A glutamine on a helix near the C-terminus sits in the middle of this binding site, where the starting nanobody meets it with both CDR2 and CDR3. The target is a MepB family protein from Bacteroidota. All structures and binding effects described here are inferred by computation, and none has been measured.

Target sequence: MTYEINQLQVSVFSKLELPISNVHPDLECQEYFGHNFQLNQYHIKSRKSKITPKKIGQFVTLWKRNPGTKETEPFSYLDYFDFYIIISESEHQSGFFFFPKSILIQKQILTSPSKEGKRGFRVYPNWDIPQNKQAQKTQDWQKQFFIDFSDDHFLTKFEQILNLKD

Starting nanobody: DVQLVESGGGLVQPGGSLRLSCAASGFTISDYALGWFRQAPGKEREFIGAITIRRGRTFYAVSVKGRFTISRDNSKNTLYLQMNSLRPEDTAVYYCAAAEFAITSVSDVKYWGQGTLVTVSS

Modelled complex:
Amino acid sequence: MTYEINQLQVSVFSKLELPISNVHPDLECQEYFGHNFQLNQYHIKSRKSKITPKKIGQFVTLWKRNPGTKETEPFSYLDYFDFYIIISESEHQSGFFFFPKSILIQKQILTSPSKEGKRGFRVYPNWDIPQNKQAQKTQDWQKQFFIDFSDDHFLTKFEQILNLKD
Amino acid sequence: DVQLVESGGGLVQPGGSLRLSCAASGFTISDYALGWFRQAPGKEREFIGAITIRRGRTFYAVSVKGRFTISRDNSKNTLYLQMNSLRPEDTAVYYCAAAEFAITSVSDVKYWGQGTLVTVSS
Repeated sequence: MTYEINQLQVSVFSKLELPISNVHPDLECQEYFGHNFQLNQYHIKSRKSKITPKKIGQFVTLWKRNPGTKETEPFSYLDYFDFYIIISESEHQSGFFFFPKSILIQKQILTSPSKEGKRGFRVYPNWDIPQNKQAQKTQDWQKQFFIDFSDDHFLTKFEQILNLKD
Repeated sequence: DVQLVESGGGLVQPGGSLRLSCAASGFTISDYALGWFRQAPGKEREFIGAITIRRGRTFYAVSVKGRFTISRDNSKNTLYLQMNSLRPEDTAVYYCAAAEFAITSVSDVKYWGQGTLVTVSS
């Protein structure tokens, strides 16, 4: 349950002396290893993306269940979290996306007053080579927030993105 | 349109100091993450350090931390690299770079400068 979170703690958080607390699994998102936790003062939503057949890239969900209607809906700009972490792996490579909430609003992943968000979307880790123009445009902005464990400076990139929040 | 132009490279003795400048045109440098990279002969371009958008927090590679200082002057639209206690292994072409949000690898970079050569030799 905590293998994925423990990998982040060992590889990143403890090396930067960032305490993790209040770790709770998201029971409605077990397929994508959903968790919510605090990293120092920041509220984090985390998932692990899945490789899907016959499509380059990986898929992940970011939705909630409306307690009244019992139907799924996208998260919105009003939902309380600071960053969305998406752990992504392939056979030989691993890393994670570290998205500030503001970027998810800007890219219309979260529901805003003007437009409904998305319940799921594709991510393209740096090692994927998408062939169509829309996927390439998506990868171009996503890579700016991708922490590749094979990069000698991945901790520094994480710190730079964390600094965007303040 | 967009240009980054490095200057200040040259020959310096071990233990010496050198200050590099990177003049930007076509964009406002405080709106970008800015950084310095270097490339020694026969090696890949490597990250040296960065300065963040707006707040200007600086980050450094371990190999240069404590010896190099990155700064910027928004009024001159110019990025600087102060290099102290220079060593022969600092010999490289130095590049300034800009990215929209964060910068630690060549794949992050949106705009590159042309490079300026620094040679540390007795």

Numbering runs sequentially along each chain, with no antibody scheme, which makes that glutamine the target's Gln160.

## Variant 1: T52Y

The T52Y variant's predicted affinity for the target is lower than that of the starting design. In CDR2, Thr52 hydrogen-bonds to target Asn163. Tyrosine gives up that bond and lies against Glu159, Gln160 and Asn163. Elsewhere, binder Phe47 loses target Thr156, binder Phe59 loses Gln160, and binder Glu100 loses its hydrogen bond to Gln144. The bulky ring probably fits only by shifting the rest of the interface, and Thr52 stays.

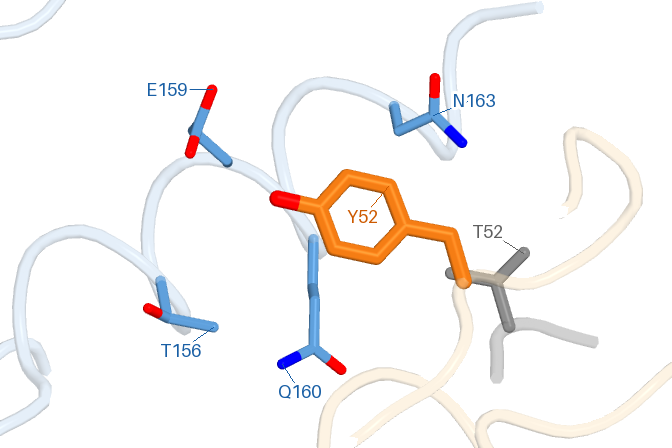
T52Y beside target Thr156, Glu159, Gln160 and Asn163, with the old side chain gray, the new one orange and target residues blue. In every panel, a dashed line is a polar contact in that particular model; only those that persist from model to model count as bonds in the text.

## Variant 2: F59T

Following F59T, the nanobody is expected to bind far more weakly. Its CDR2 residue Phe59 covers target Thr156, Glu159 and Gln160 along one helix face. With threonine, no reliable bound structure emerges. A short, branched side chain probably cannot span that surface, so the starting design stands.

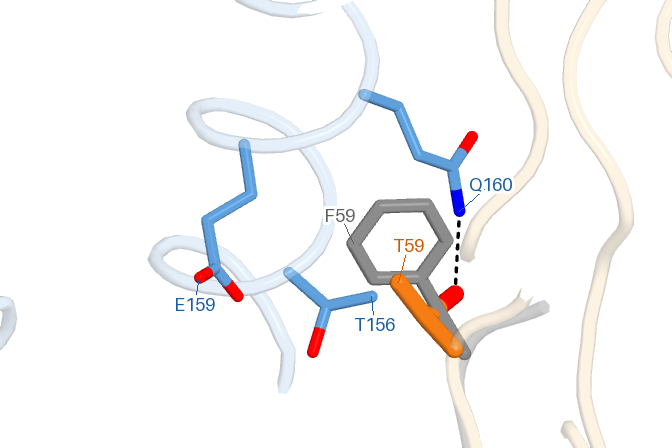
F59T with target Thr156, Glu159 and Gln160.

## Variant 3: F101Y

The prediction for F101Y is affinity-enhancing. Either ring at this CDR3 position nestles against target Ile103, Gln144, Phe145 and Leu164, so the contacts do not explain the gain. Tyrosine may suit a greasy patch with a polar rim, though no new hydrogen bond appears. This becomes the best design so far.

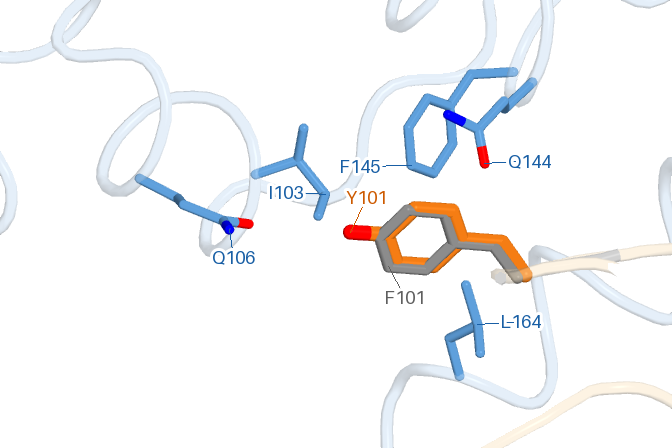
F101Y among target Ile103, Gln106, Gln144, Phe145 and Leu164.

## Variant 4: E100G, Y101F and A102S

Applied to the best design so far, E100G, Y101F and A102S together are computed to be about binding-neutral. In the binder, Gly100 replaces the glutamate's hydrogen bond to target Gln144 with one from its backbone. Phe101 keeps the ring's neighbours and adds its own backbone bond to Gln144. Ser102 retains alanine's contact with target Gln160, reaches Lys157 and bonds to the Gln144 backbone.

The other mutations may offset the loss of tyrosine, but their effects cannot be separated. The set is not carried forward.

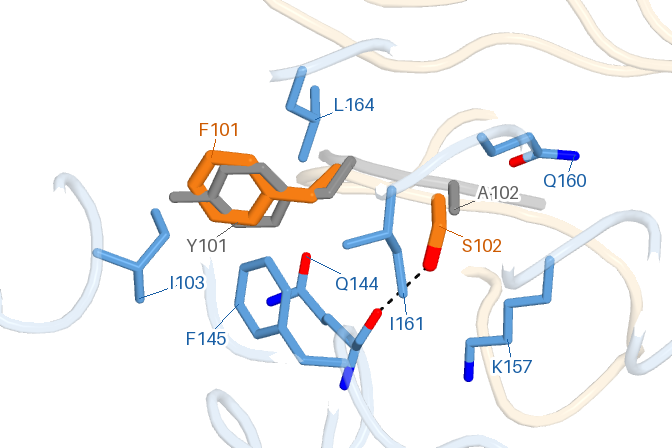
Y101F and A102S with nearby target residues, including Gln144, Phe145, Lys157 and Gln160.

## Variant 5: T104K

The T104K variant's modelled affinity is far below that of the best design so far. Binder Thr104 hydrogen-bonds to target Asp151 and tucks against His153, Thr156 and Lys157. The lysine variant cannot be placed on the target with confidence. Asp151 might look like a salt-bridge partner, but a long cation probably crowds this spot and is repelled by Lys157. Threonine stays.

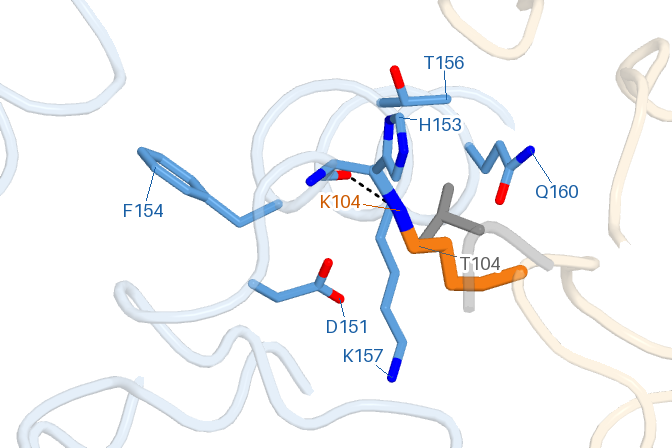
T104K with surrounding target residues, including Asp151, His153, Thr156 and Lys157.

## Variant 6: I53P

Following I53P, the nanobody is predicted to bind more strongly. Its Ile53 only grazes target Leu164, whereas proline rests against it. Nearby in CDR2, Thr52 gains contact with target Gln160 and Arg57 with target Asn163. Proline restricts the backbone and may hold the loop in a shape that matches the helix. It joins Tyr101 in the best design so far.

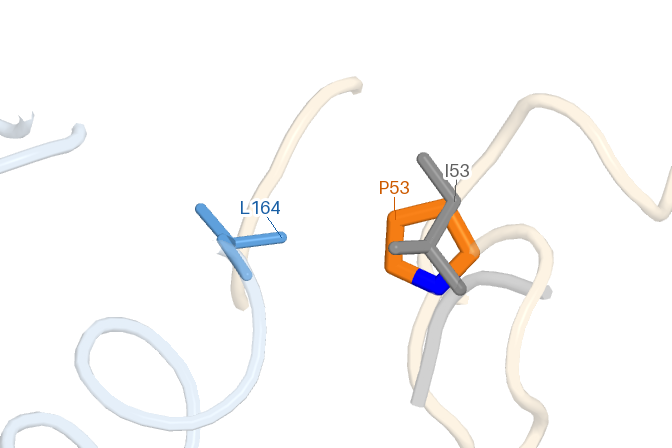
I53P next to target Leu164.

## Variant 7: E100G, S105T and V109A

Taken together, E100G, S105T and V109A are computed to be affinity-enhancing. All lie in CDR3. Gly100 loses the glutamate's hydrogen bond and just brushes target Gln144. Thr105 settles against target Asp151, which serine hardly reaches, while position 109 has no consistent target contact before or after. Binder Ala102 also picks up target Lys157.

A better-seated loop could explain the gain, but no single mutation can take the credit. All three are carried forward.

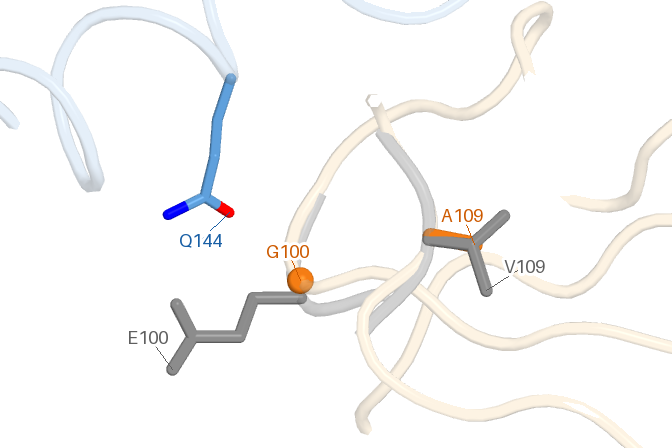
E100G and V109A, with target Gln144.

## Variant 8: R55K

Applied to the best design so far, R55K leaves predicted binding about the same. In CDR2, Arg55 lies against the target's terminal Asp166. Lysine keeps that contact and the positive charge, and adds a hydrogen bond to the backbone of target Lys165. Such a bond may be worth little at a chain end that is probably mobile. Arg55 is retained.

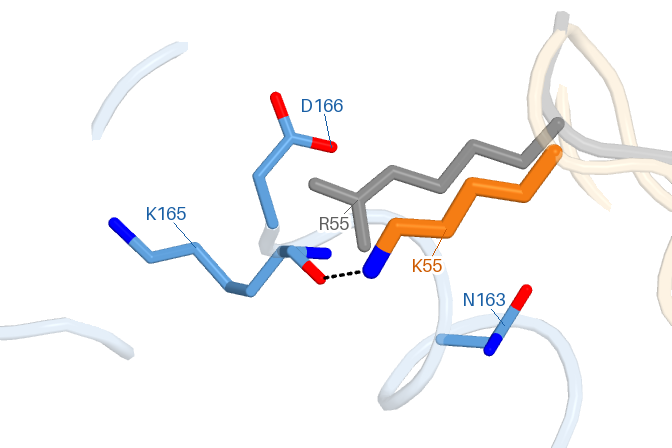
R55K near target Asn163, Lys165 and Asp166.

## Variant 9: F59R, T104R and T105L

The variant carrying F59R, T104R and T105L has far lower computed affinity than the best design so far, and it is dropped. It yields no trustworthy complex. Beforehand, binder Phe59 and Thr104 both touch the target helix around Thr156, and binder Thr105 meets Asp151. Arg104 may repeat the trouble seen with lysine, and Arg59 puts a charge where a nonpolar ring sat, but the blame cannot be divided.

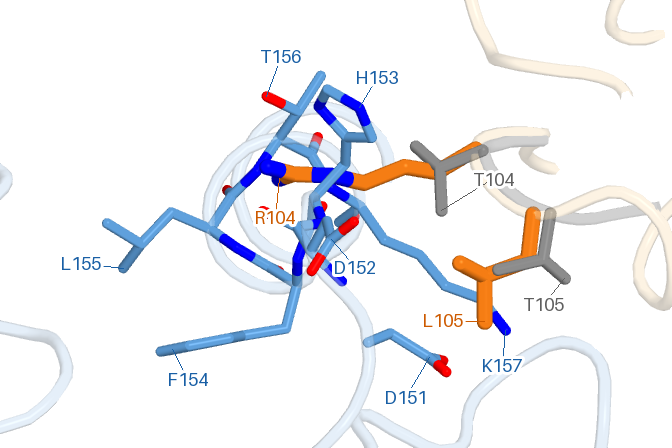
T104R and T105L, superimposed on the earlier design's pose, with target Asp151 through Lys157.

## Variant 10: F59L

Following F59L, the nanobody is expected to bind about as strongly as before. Leucine covers target Thr156, Glu159 and Gln160 as phenylalanine does, and binder Thr104 regains a hydrogen bond to Asp151. Set beside F59T, this suggests that the position needs hydrophobic bulk and reach, with aromaticity optional. With no clear gain, Phe59 stays.

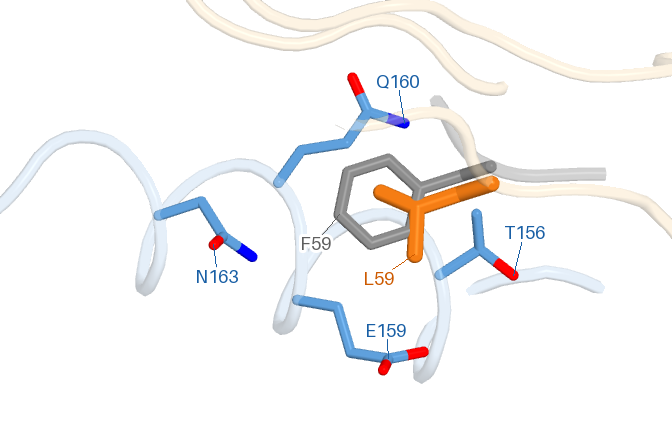
F59L with target Thr156, Glu159, Gln160 and Asn163.

## Variant 11: R57L

R57L is modelled as roughly affinity-neutral. Both side chains at this CDR2 position lean on target Asn163, so the charge seems dispensable. Binder Arg55 gains a hydrogen bond to the Asn163 backbone and binder Ala102 reaches target Ile161, without evident benefit. Arg57 is kept.

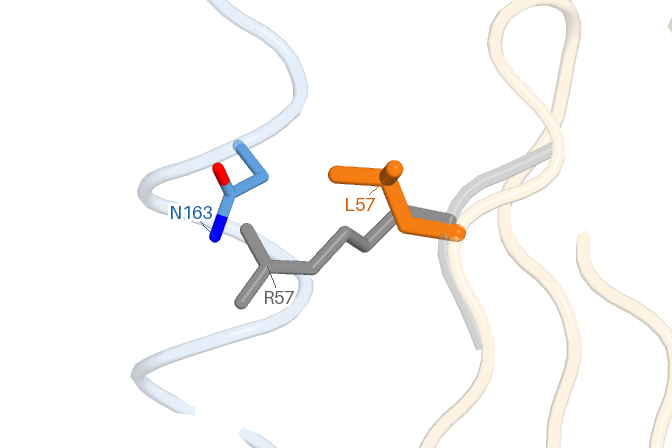
R57L beside target Asn163.

## Variant 12: A50T, I103N and S107Q

Applied to the best design so far, A50T, I103N and S107Q are predicted to disfavor binding strongly. Before mutation, binder Ala50 and Ser107 only skim target Gln160 and Lys143, respectively, while binder Ile103 makes a backbone hydrogen bond to Gln160. Afterwards there is no dependable bound arrangement to inspect. Polar asparagine may unsettle CDR3, or the larger residues at 50 and 107 may crowd the interface. None is adopted.

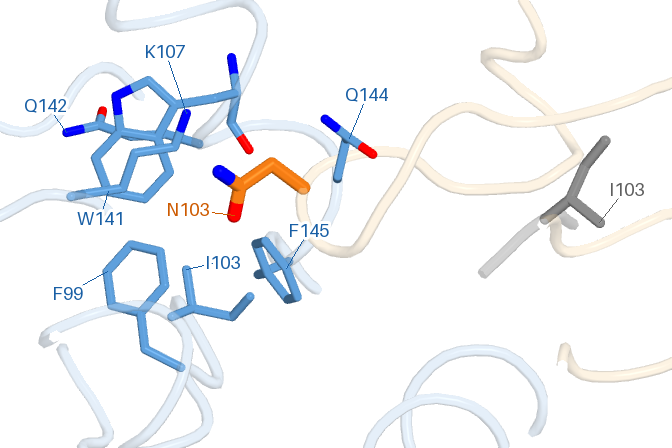
Binder I103N, overlaid on the earlier design's pose, with target residues including Phe99, Ile103, Trp141, Gln144 and Phe145.

## Variant 13: I103Y

The I103Y variant's predicted affinity is far lower than that of the best design so far, and its position on the target is uncertain. Binder Ile103 bonds to target Gln160 through its backbone, which tyrosine could in principle also do, so that contact alone does not explain the loss. Isoleucine's shape may position the loop in a way a large ring cannot. It stays.

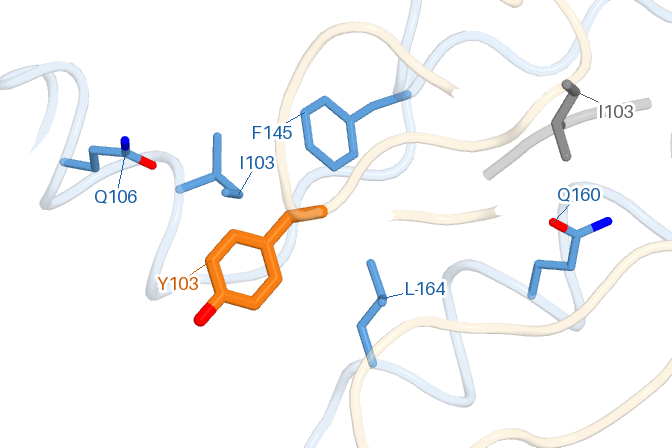
Binder I103Y, placed on the earlier design's pose, with target Ile103, Gln106, Phe145, Gln160 and Leu164.

## Variant 14: Y101R

Following Y101R, the nanobody is computed to bind more weakly. Arginine still touches target Phe145 and Leu164 and makes a backbone hydrogen bond to Gln144, but loses the ring's packing against target Ile103 and Gln144. New hydrogen bonds from binder Thr104 to Asp151 and from the binder's Ser107 backbone to Lys143 do not compensate. This largely hydrophobic patch appears to prefer a ring, and Tyr101 remains.

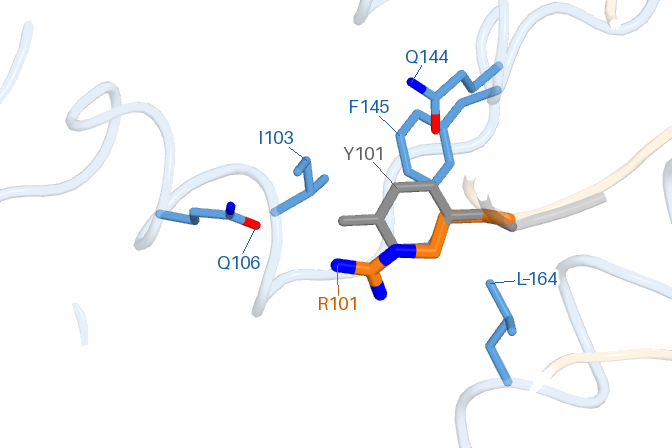
Y101R among target Ile103, Gln106, Gln144, Phe145 and Leu164.

## Variant 15: R55Q

The prediction for R55Q is approximately affinity-neutral. Glutamine lies against target Asp166 as arginine does. Since arginine, lysine and glutamine all fare similarly, positive charge seems to add little here despite the acidic neighbour. Arg55 stays.

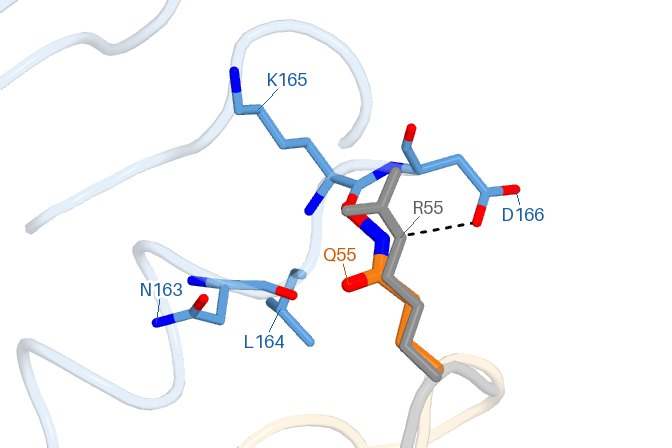
R55Q with target Asn163, Leu164, Lys165 and Asp166.

## The overall best design

Variant 7 is the best overall, carrying I53P, E100G, F101Y, S105T and V109A. Its predicted binding is far better than that of the starting design, and its interface is modelled with confidence.

Final sequence: DVQLVESGGGLVQPGGSLRLSCAASGFTISDYALGWFRQAPGKEREFIGAITPRRGRTFYAVSVKGRFTISRDNSKNTLYLQMNSLRPEDTAVYYCAAAGYAITTVSDAKYWGQGTLVTVSS

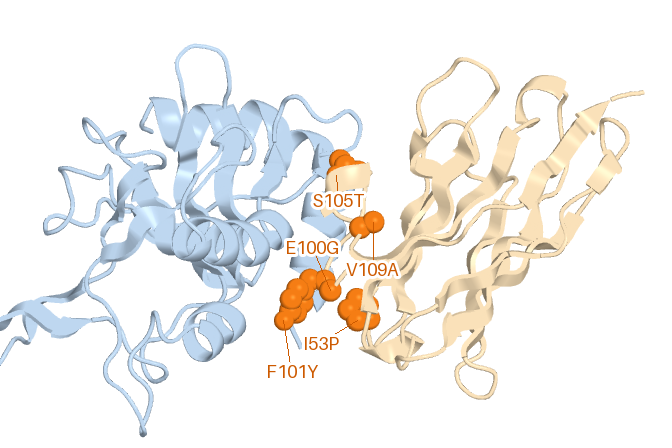
The whole final complex, with the target pale blue, the binder pale orange and side chains that differ from the start as orange spheres.

## What this target wants

The predictions favor close, largely nonpolar packing around the target's Gln160 helix. In CDR3, that means tyrosine at 101 against target Ile103, Phe145 and Leu164, isoleucine at 103 with its backbone bonded to Gln160, and a compact threonine at 104 beside His153 and Lys157. Binder Gly100, Thr105 and Ala109 are favored as a group.

In CDR2, they favor threonine over tyrosine at 52, proline at 53, and phenylalanine or leucine at 59, while 55 and 57 tolerate the replacements tried. Framework Phe47 against target His153 and Thr156, and the salt bridge from binder Asp108 to Lys157, also form part of the modelled interface, though neither position is varied.

The predictions argue against a small polar residue at binder position 59, arginine at 101, a bulky ring at 103 and a long cation at 104. Extra hydrogen bonds alone are no sign of better predicted binding, so preserve the packing first.